# Fitting a nanobody to 3-hydroxyanthranilic acid dioxygenase

Charged and polar groups give up water when a protein covers them, while greasy groups need a close fit. This site on Haploplasma 3-hydroxyanthranilic acid dioxygenase poses both problems, mixing acidic loops with hydrophobic and basic side chains. All structures and binding effects here are computational predictions, with no experimental measurements behind them.

Target sequence: MKLIETYEYNNEGYLKLFSYKEWRIAMLNYIDELDINNINHVEAHQETDEVFVLLEGKCQMILYCSERSEFEIVNLEKNKIYNIPSGVYHNHTLSNDAKVLIVEQENTDSLNSIRKYFTTEEKQKLYEIWRIKNEV

Starting nanobody: EVQLVESGGGLVQPGGSLRLSCAASDYTFSSYSFGWYRQAPGKGREFVAAIRPGGSTNYADSVKGRFTISRDNSKNTVYLQMNSLRAEDTAVYYCAAEHERRPNKLYWGQGTQVTVSS

A model of the two together, with the target as the first chain:
Amino acid sequence: MKLIETYEYNNEGYLKLFSYKEWRIAMLNYIDELDINNINHVEAHQETDEVFVLLEGKCQMILYCSERSEFEIVNLEKNKIYNIPSGVYHNHTLSNDAKVLIVEQENTDSLNSIRKYFTTEEKQKLYEIWRIKNEV
Amino acid sequence: EVQLVESGGGLVQPGGSLRLSCAASDYTFSSYSFGWYRQAPGKGREFVAAIRPGGSTNYADSVKGRFTISRDNSKNTVYLQMNSLRAEDTAVYYCAAEHERRPNKLYWGQGTQVTVSS
């Protein structure tokens, strides 16, 4: 019997590592769908918060306020814990080397969440904010 | 890319039952989450039920206890058993899929009509 369980994930995309009660611990690594040019929506989970922890690389949280019809981009920092409260529209972009730890309720994904797809104008607005955020 | 084809819709009386099927065309069927959505005339598409690769399920409150989603990995098929049907269940029912490793991409079928009337 092992007294400590160890998990890692080095392939692309999302993998659930384990669950305890209602909570799922997962890893999210880069896939092409998470490049800024392929982000066409934001999503709100109605029954869970979603916790993000940046382990490696870069991750930008995209937030959308439906009341003001405005986007916000937050660059995640290592060693900080970010919680997206239930009902908040969000998405994210990852750099090619990113590794992100996710904690959320086990039975949550896009199939039981609310999506808002962007109009052409909204996608352009998001890209302009993204470009400014990424200028060095 | 997965292709989804729904079948099993039709006309049924209130209180009746139907079983919808969604055939998937991808060898990695067991790695997808599947869902059913429905859209009544003049309304938005609404969530009905979902099933994950590990078999866990979620249901909309309006269908809990009446509808059951299931999957058969050997047949690459997802089912929606609809019992105690009501007029408000009349809609086009769509199958949707998301690969467990690739969030942000949702695949849709073309839908199957369910009509509940006397």
């Amino acid at each position: 019997m092992k007294l400590i369980e160890t998990y890692e994930y080095n392939n692309e995309g999302y993998l659930k590592l384990f669950s305890y009660k209602e909570w799922r611990i997962a890893m999210l690594n880069y896939i092409d769908e998470l490049d800024i040019n392929n982000i066409n929506h934001v999503e709100a989970h109605q029954e869970t918060d979603e916790v993000f922890v940046l382990l490696e690389g870069k991750c930008q949280m995209i937030l959308y306020c439906s009341e003001r019809s405005e986007f916000e981009i937050v660059n995640l920092e290592k060693n900080k814990i970010y919680n997206i409260p239930s009902g908040v529209y969000h998405n994210h972009t990852l750099s090619n080397d990113a590794k992100v730890l996710i904690v959320e309720q086990e039975n949550t994904d896009s199939l039981n969440s609310i999506r808002k797809y962007f109009t052409t104008e909204e996608k352009q607005k998001l890209y302009e904010i993204w470009r400014i955020k990424n200028e060095v | 890319e997965v292709q989804l084809v729904e079948s099993g819709g039709g006309l049924v009386q209130p209180g009746g039952s139907l079983r919808l099927s969604c055939a998937a065309s991808d060898y990695t069927f067991s790695s997808y989450s599947f869902g059913w959505y429905r859209q009544a005339p003049g309304k938005g598409r609404e969530f009905v039920a979902a099933i994950r690769p590990g078999g866990s399920t979620n249901y909309a409150d309006s269908v809990k206890g009446r509808f059951t989603i299931s999957r058969d990995n050997s047949k690459n098929t997802v089912y929606l058993q609809m019992n105690s049907l009501r007029a408000e269940d009349t809609a086009v029912y769509y199958c949707a899929a998301e690969h467990e490793r690739r969030p942000n991409k949702l695949y849709w079928g073309q839908g199957t009509q369910v009509t509940v009337s006397s």

Numbering runs sequentially along each chain, without an antibody scheme. Each mutant is built from and compared with the parent sequence, the best design so far.

## 1. What does R52W do in CDR2?

Result: Predicted affinity increases. The arginine forms a salt bridge with target D109 and hydrogen bonds to the N107 backbone. Tryptophan packs against target N107, D109 and N112 and hydrogen bonds to D109, so this loop apparently needs no positive charge here. R52W is carried forward.

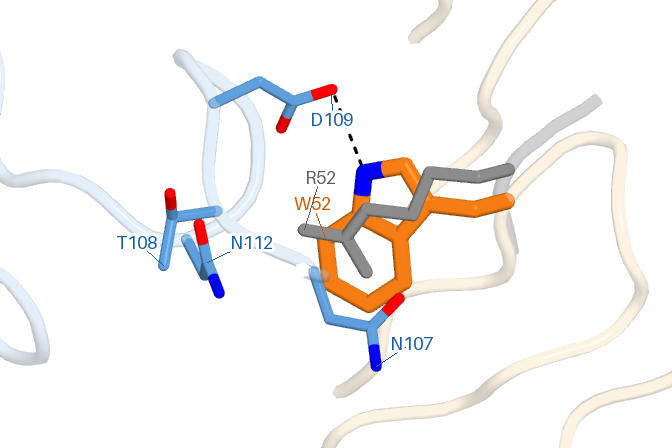
R52W beside target N107, D109 and N112, with the old side chain gray, the new one orange and target residues blue. Dashes in these pictures mark polar contacts in a single prediction; the text counts only contacts that most of the models share.

## 2. How does E98Q affect CDR3?

Result: The mutation is predicted to improve binding. Glutamate hydrogen bonds to the side chain and backbone of target S110, but lies near the negative D109. Glutamine keeps those bonds and probably helps by removing the repulsion. E98Q joins the parent sequence.

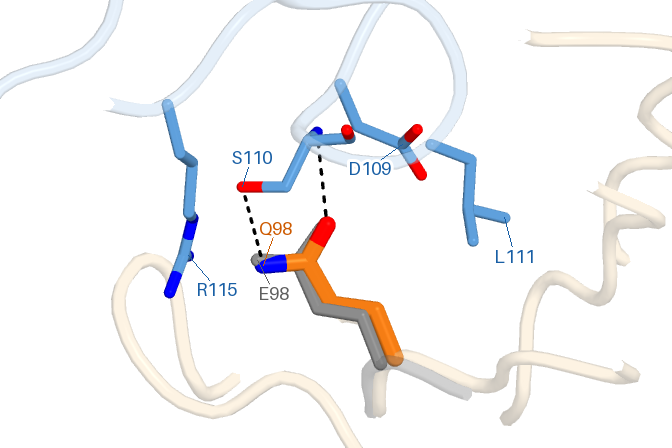
E98Q with target D109, S110, L111 and R115.

## 3. What happens with S33F and L106Y together?

Result: Predicted affinity decreases sharply. In the parent sequence, CDR1's S33 touches target D109 and L111, while CDR3's L106 rests on target S110 and R115. The mutant has no reliable pose. Either ring might crowd the interface, but this pair cannot tell us which.

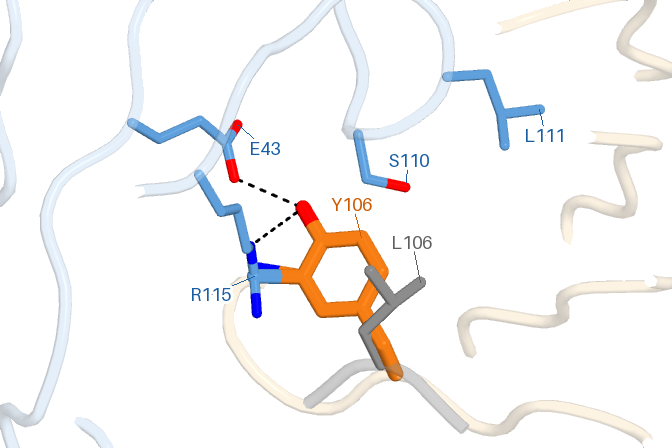
L106Y with target S110, L111 and R115.

## 4. How does L106I compare with leucine?

Result: This swap is predicted to impair binding. Isoleucine still packs on target S110 and R115 and adds L111, but binder A50 loses L111 and binder Y37 loses its bond to the target S113 backbone. Branching nearer the main chain may disturb the surrounding fit.

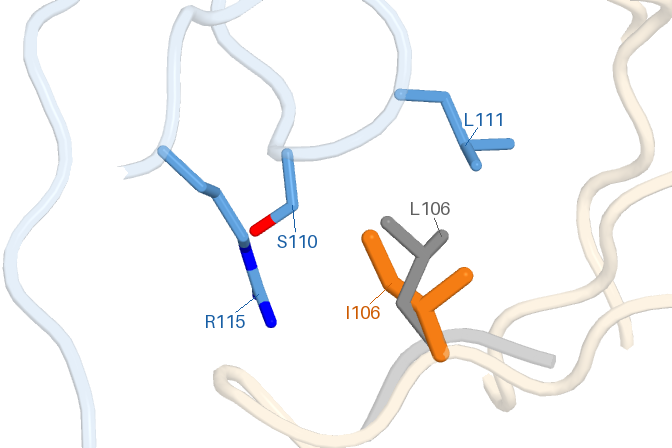
L106I with target S110, L111 and R115.

## 5. What about P103R with L106I?

Result: Predicted affinity falls. In CDR3, proline's contact with target L34 gives way to arginine packing on Y14, bridging to D109 and making backbone hydrogen bonds, though near the target's positive R24. The binder's Y37 and A50 lose the same contacts as with L106I alone, so isoleucine may be responsible.

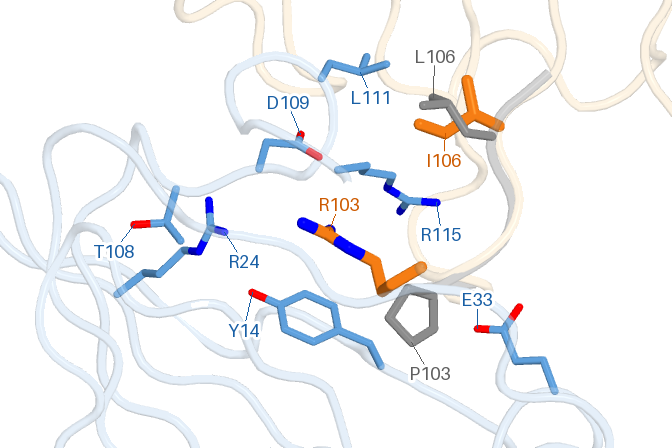
P103R and L106I with target Y14, R24, D109, L111 and R115.

## 6. What does R102W change in CDR3?

Result: A large decrease in affinity is predicted. Arginine packs on target I31 and forms salt bridges with D32 and E33. Tryptophan cannot pair with those acids and instead meets target Y14 and L15 in a shifted pose. The charge pairs probably help hold the loop in place.

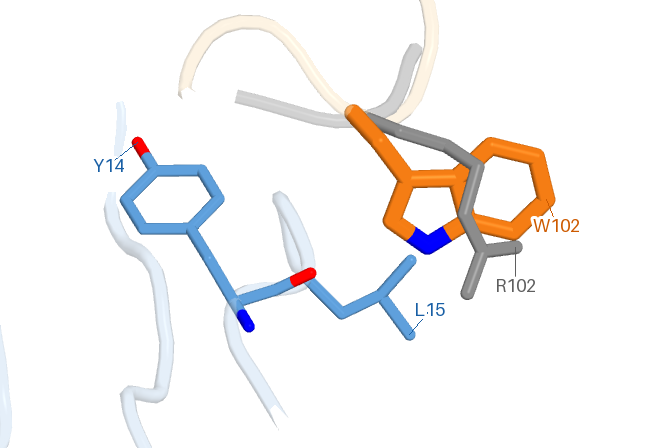
R102W near target Y14 and L15, with the old binder laid onto the new pose.

## 7. What is the effect of N58S in CDR2?

Result: Predicted affinity is essentially unchanged. Asparagine hydrogen bonds to target N112, whereas the shorter serine finds no lasting partner. That bond appears dispensable, and the parent sequence stays as it is.

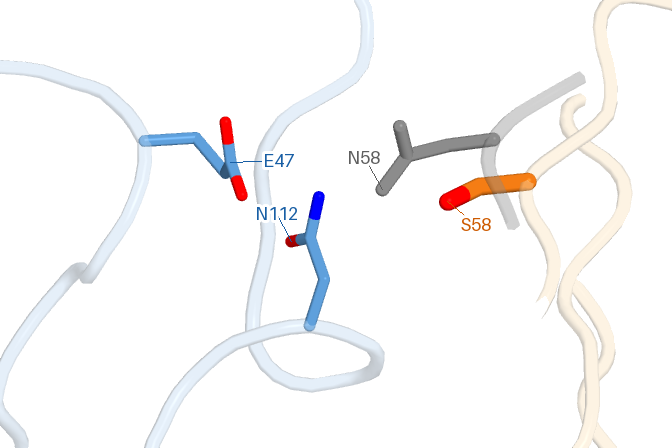
N58S with target E47 and N112.

## 8. How do N58S and P103R combine?

Result: Together they are predicted to improve binding. S58 again gives up target N112. R103 packs on target Y14, hydrogen bonds to the T108 backbone and makes backbone hydrogen bonds involving E33, S110 and R115, despite nearby R24.

Since N58S alone is neutral, P103R is the likely source of the gain. Replacing proline both frees a backbone NH and adds reach. Both mutations are carried forward.

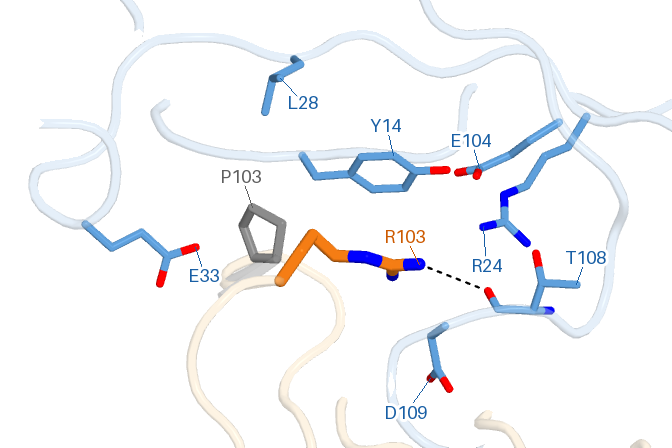
P103R with target Y14, R24, E33 and T108.

## 9. What does F34M do in CDR1?

Result: Predicted binding holds steady. Phenylalanine and methionine each only graze target L111, so this hydrophobic exchange probably matters little to the interface. The parent sequence keeps F34.

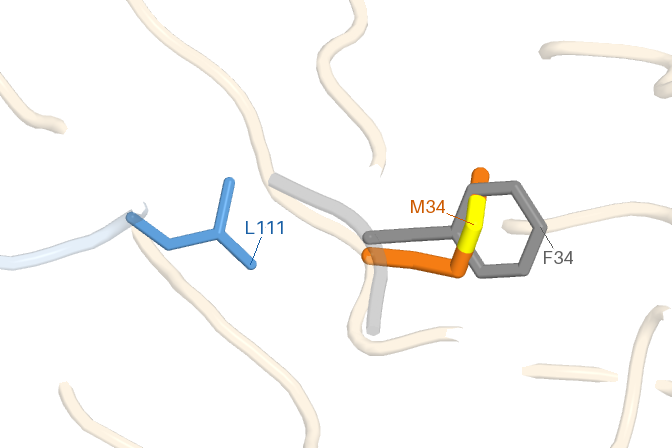
F34M with target L111.

## 10. What follows from G35Y with E100D?

Result: The pair is predicted to impair binding severely. CDR1's G35 only brushes target L111, as CDR3's E100 does target Y14. Tyrosine may not fit where glycine sits, but with no dependable pose and two mutations, the cause is unresolved.

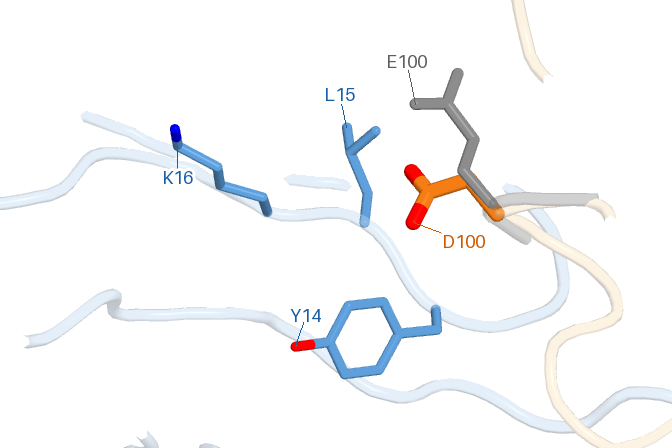
E100D near target Y14, L15 and K16, with the mutant laid onto the earlier design's pose.

## 11. How does R103Y fare?

Result: Predicted affinity drops steeply. Tyrosine keeps the packing on target Y14, adds H92 and hydrogen bonds to E50, but arginine's bonds to E33, T108, S110 and R115 disappear. Tyrosine also has a backbone NH, so the side chain itself seems to matter, perhaps through arginine's flexibility or charge.

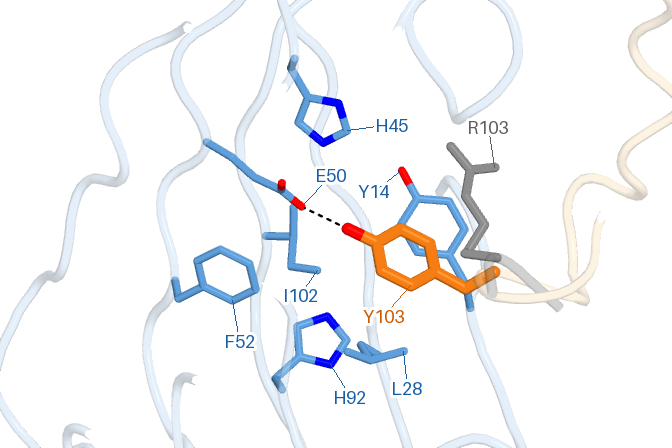
R103Y with target Y14, E50 and H92.

## 12. What do F34L and L106E do together?

Result: Predicted binding is much weaker. Position 34 remains marginal to target L111. The new glutamate hydrogen bonds to target S110 and Y117 and still lies against R115, but binder F47 and A50 lose L111. Placing a charge at a packing position may be costly, though neither mutation is tested alone.

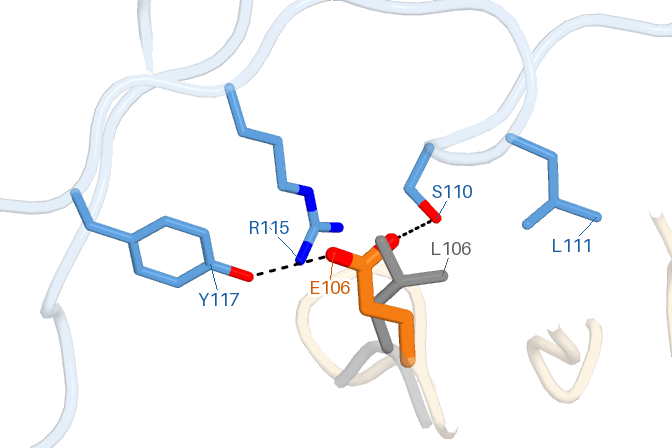
L106E with target S110, R115 and Y117.

## 13. What happens to CDR3 with R101S and R102Y?

Result: Affinity is predicted to decrease greatly. The backbone pairing at position 101 moves from target Y14 to K16, and Y102 packs on target L15 in place of the salt bridges to D32 and E33. This resembles R102W, although R101S may contribute too.

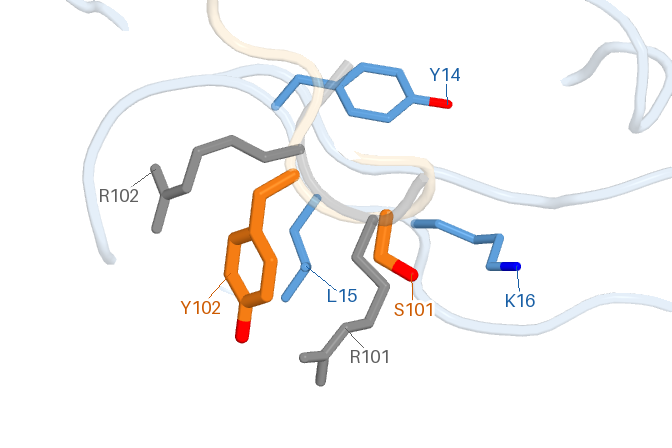
R101S and R102Y near target Y14, L15 and K16, with the old binder laid onto the new pose.

## 14. What does S33F do alone?

Result: It is predicted to impair binding strongly. Serine hydrogen bonds to target D109 and packs on L111, while phenylalanine merely rests against D109. A bulky ring with no hydrogen bond donor seems a poor neighbor for that carboxylate, and could account for much of the loss in mutant 3.

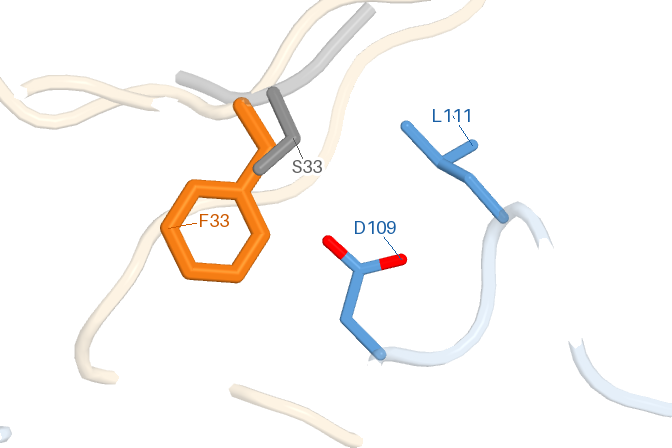
S33F with target D109 and L111.

## 15. How does L106W affect the interface?

Result: Predicted affinity decreases markedly. Tryptophan adds target L111 to leucine's contacts with S110 and R115, but binder Q98 and R103 lose backbone-mediated bonds to target S110. As with isoleucine, the extra contact seems to come at the neighbors' expense.

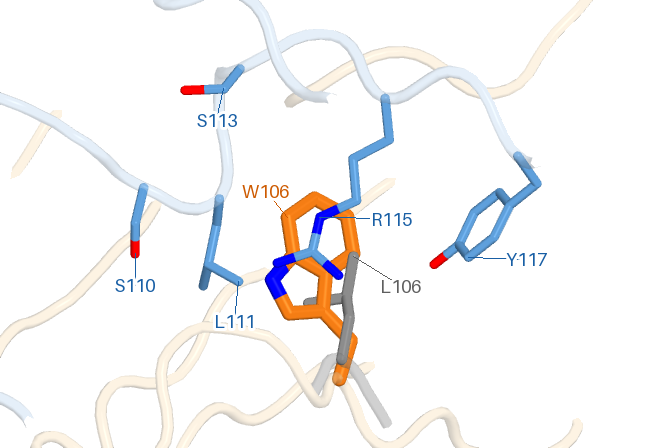
L106W with target S110, L111 and R115.

## 16. What does R102W do now that R103 is present?

Result: The mutation is again predicted to impair binding heavily. This time tryptophan stays on target I31, but the salt bridges to D32 and E33 are gone. Hydrophobic packing apparently cannot replace them, even with another arginine next door.

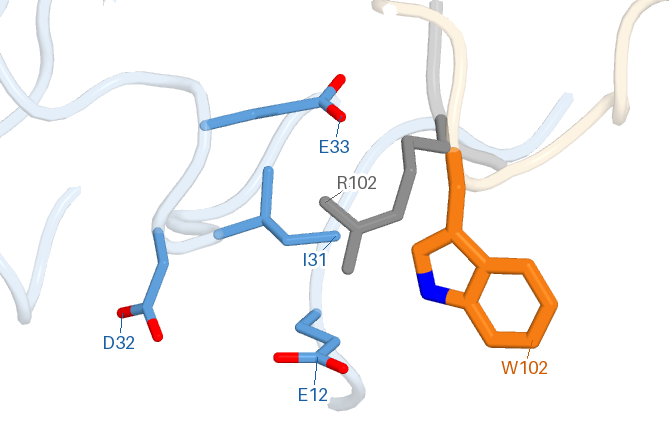
R102W with target I31, D32 and E33.

## 17. What difference does A50S make in CDR2?

Result: The predicted loss of affinity is large. Alanine packs on target L111, whereas serine leaves it and hardly reaches D109. Binder S33 loses L111 too. A hydroxyl probably suits the nonpolar space around this leucine poorly.

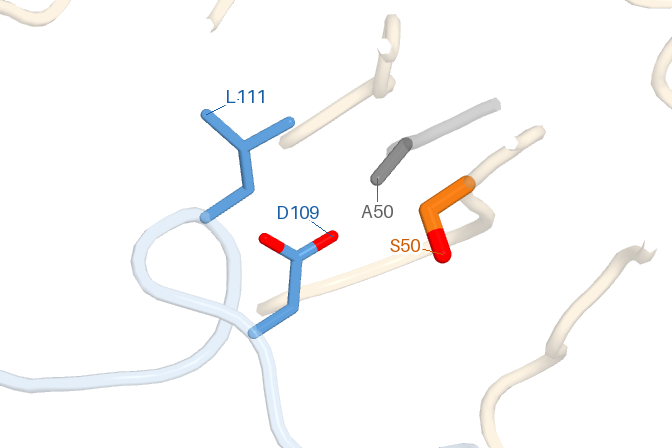
A50S with target D109 and L111.

## 18. How does W52N compare with tryptophan?

Result: Predicted affinity stays about level. Asparagine trades tryptophan's packing for hydrogen bonds to target E106, while binder S56 and T57 gain contacts with target N107. A ring is evidently not required, and the earlier gain may partly reflect removing arginine. W52 stays.

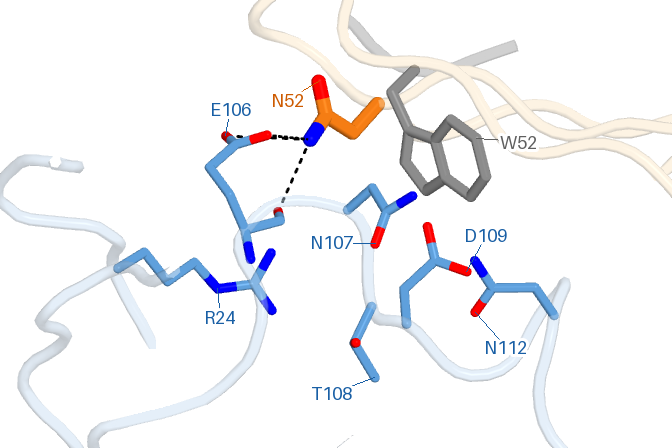
W52N with target E106, N107, D109 and N112.

## What this target wants

The best design is mutant 8, carrying R52W, N58S, E98Q and P103R. Its modelled interface is confident, and its predicted binding is far better than the starting nanobody's.

Final sequence: EVQLVESGGGLVQPGGSLRLSCAASDYTFSSYSFGWYRQAPGKGREFVAAIWPGGSTSYADSVKGRFTISRDNSKNTVYLQMNSLRAEDTAVYYCAAQHERRRNKLYWGQGTQVTVSS

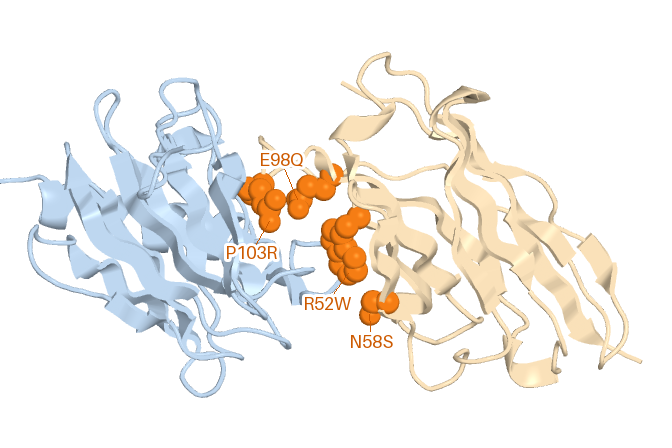
The final complex, with the target pale blue, the binder pale orange and side chains that differ from the start as orange spheres.

The predictions favor a close fit around target L111, supplied by the binder's framework Y37 and F47, a small nonpolar A50 and a small polar S33 that also bonds to target D109. Along the same target loop, they favor neutral glutamine at binder position 98, tryptophan or asparagine at 52, and leucine at 106 against target S110 and R115.

In CDR3, arginine is favored at 102 to pair with target D32 and E33, and at 103 to reach across target Y14 and T108. Binder R101 pairs with the target Y14 backbone, and binder N104 bonds to target N91, though neither is varied alone. Binder positions 34 and 58 tolerate methionine and serine, respectively.

The predictions argue against the aromatic replacements tried at binder positions 33, 102, 103 and 106, isoleucine at 106, a hydroxyl at 50 and an acid at 98. Here, a new contact often fails to make up for the ones it displaces.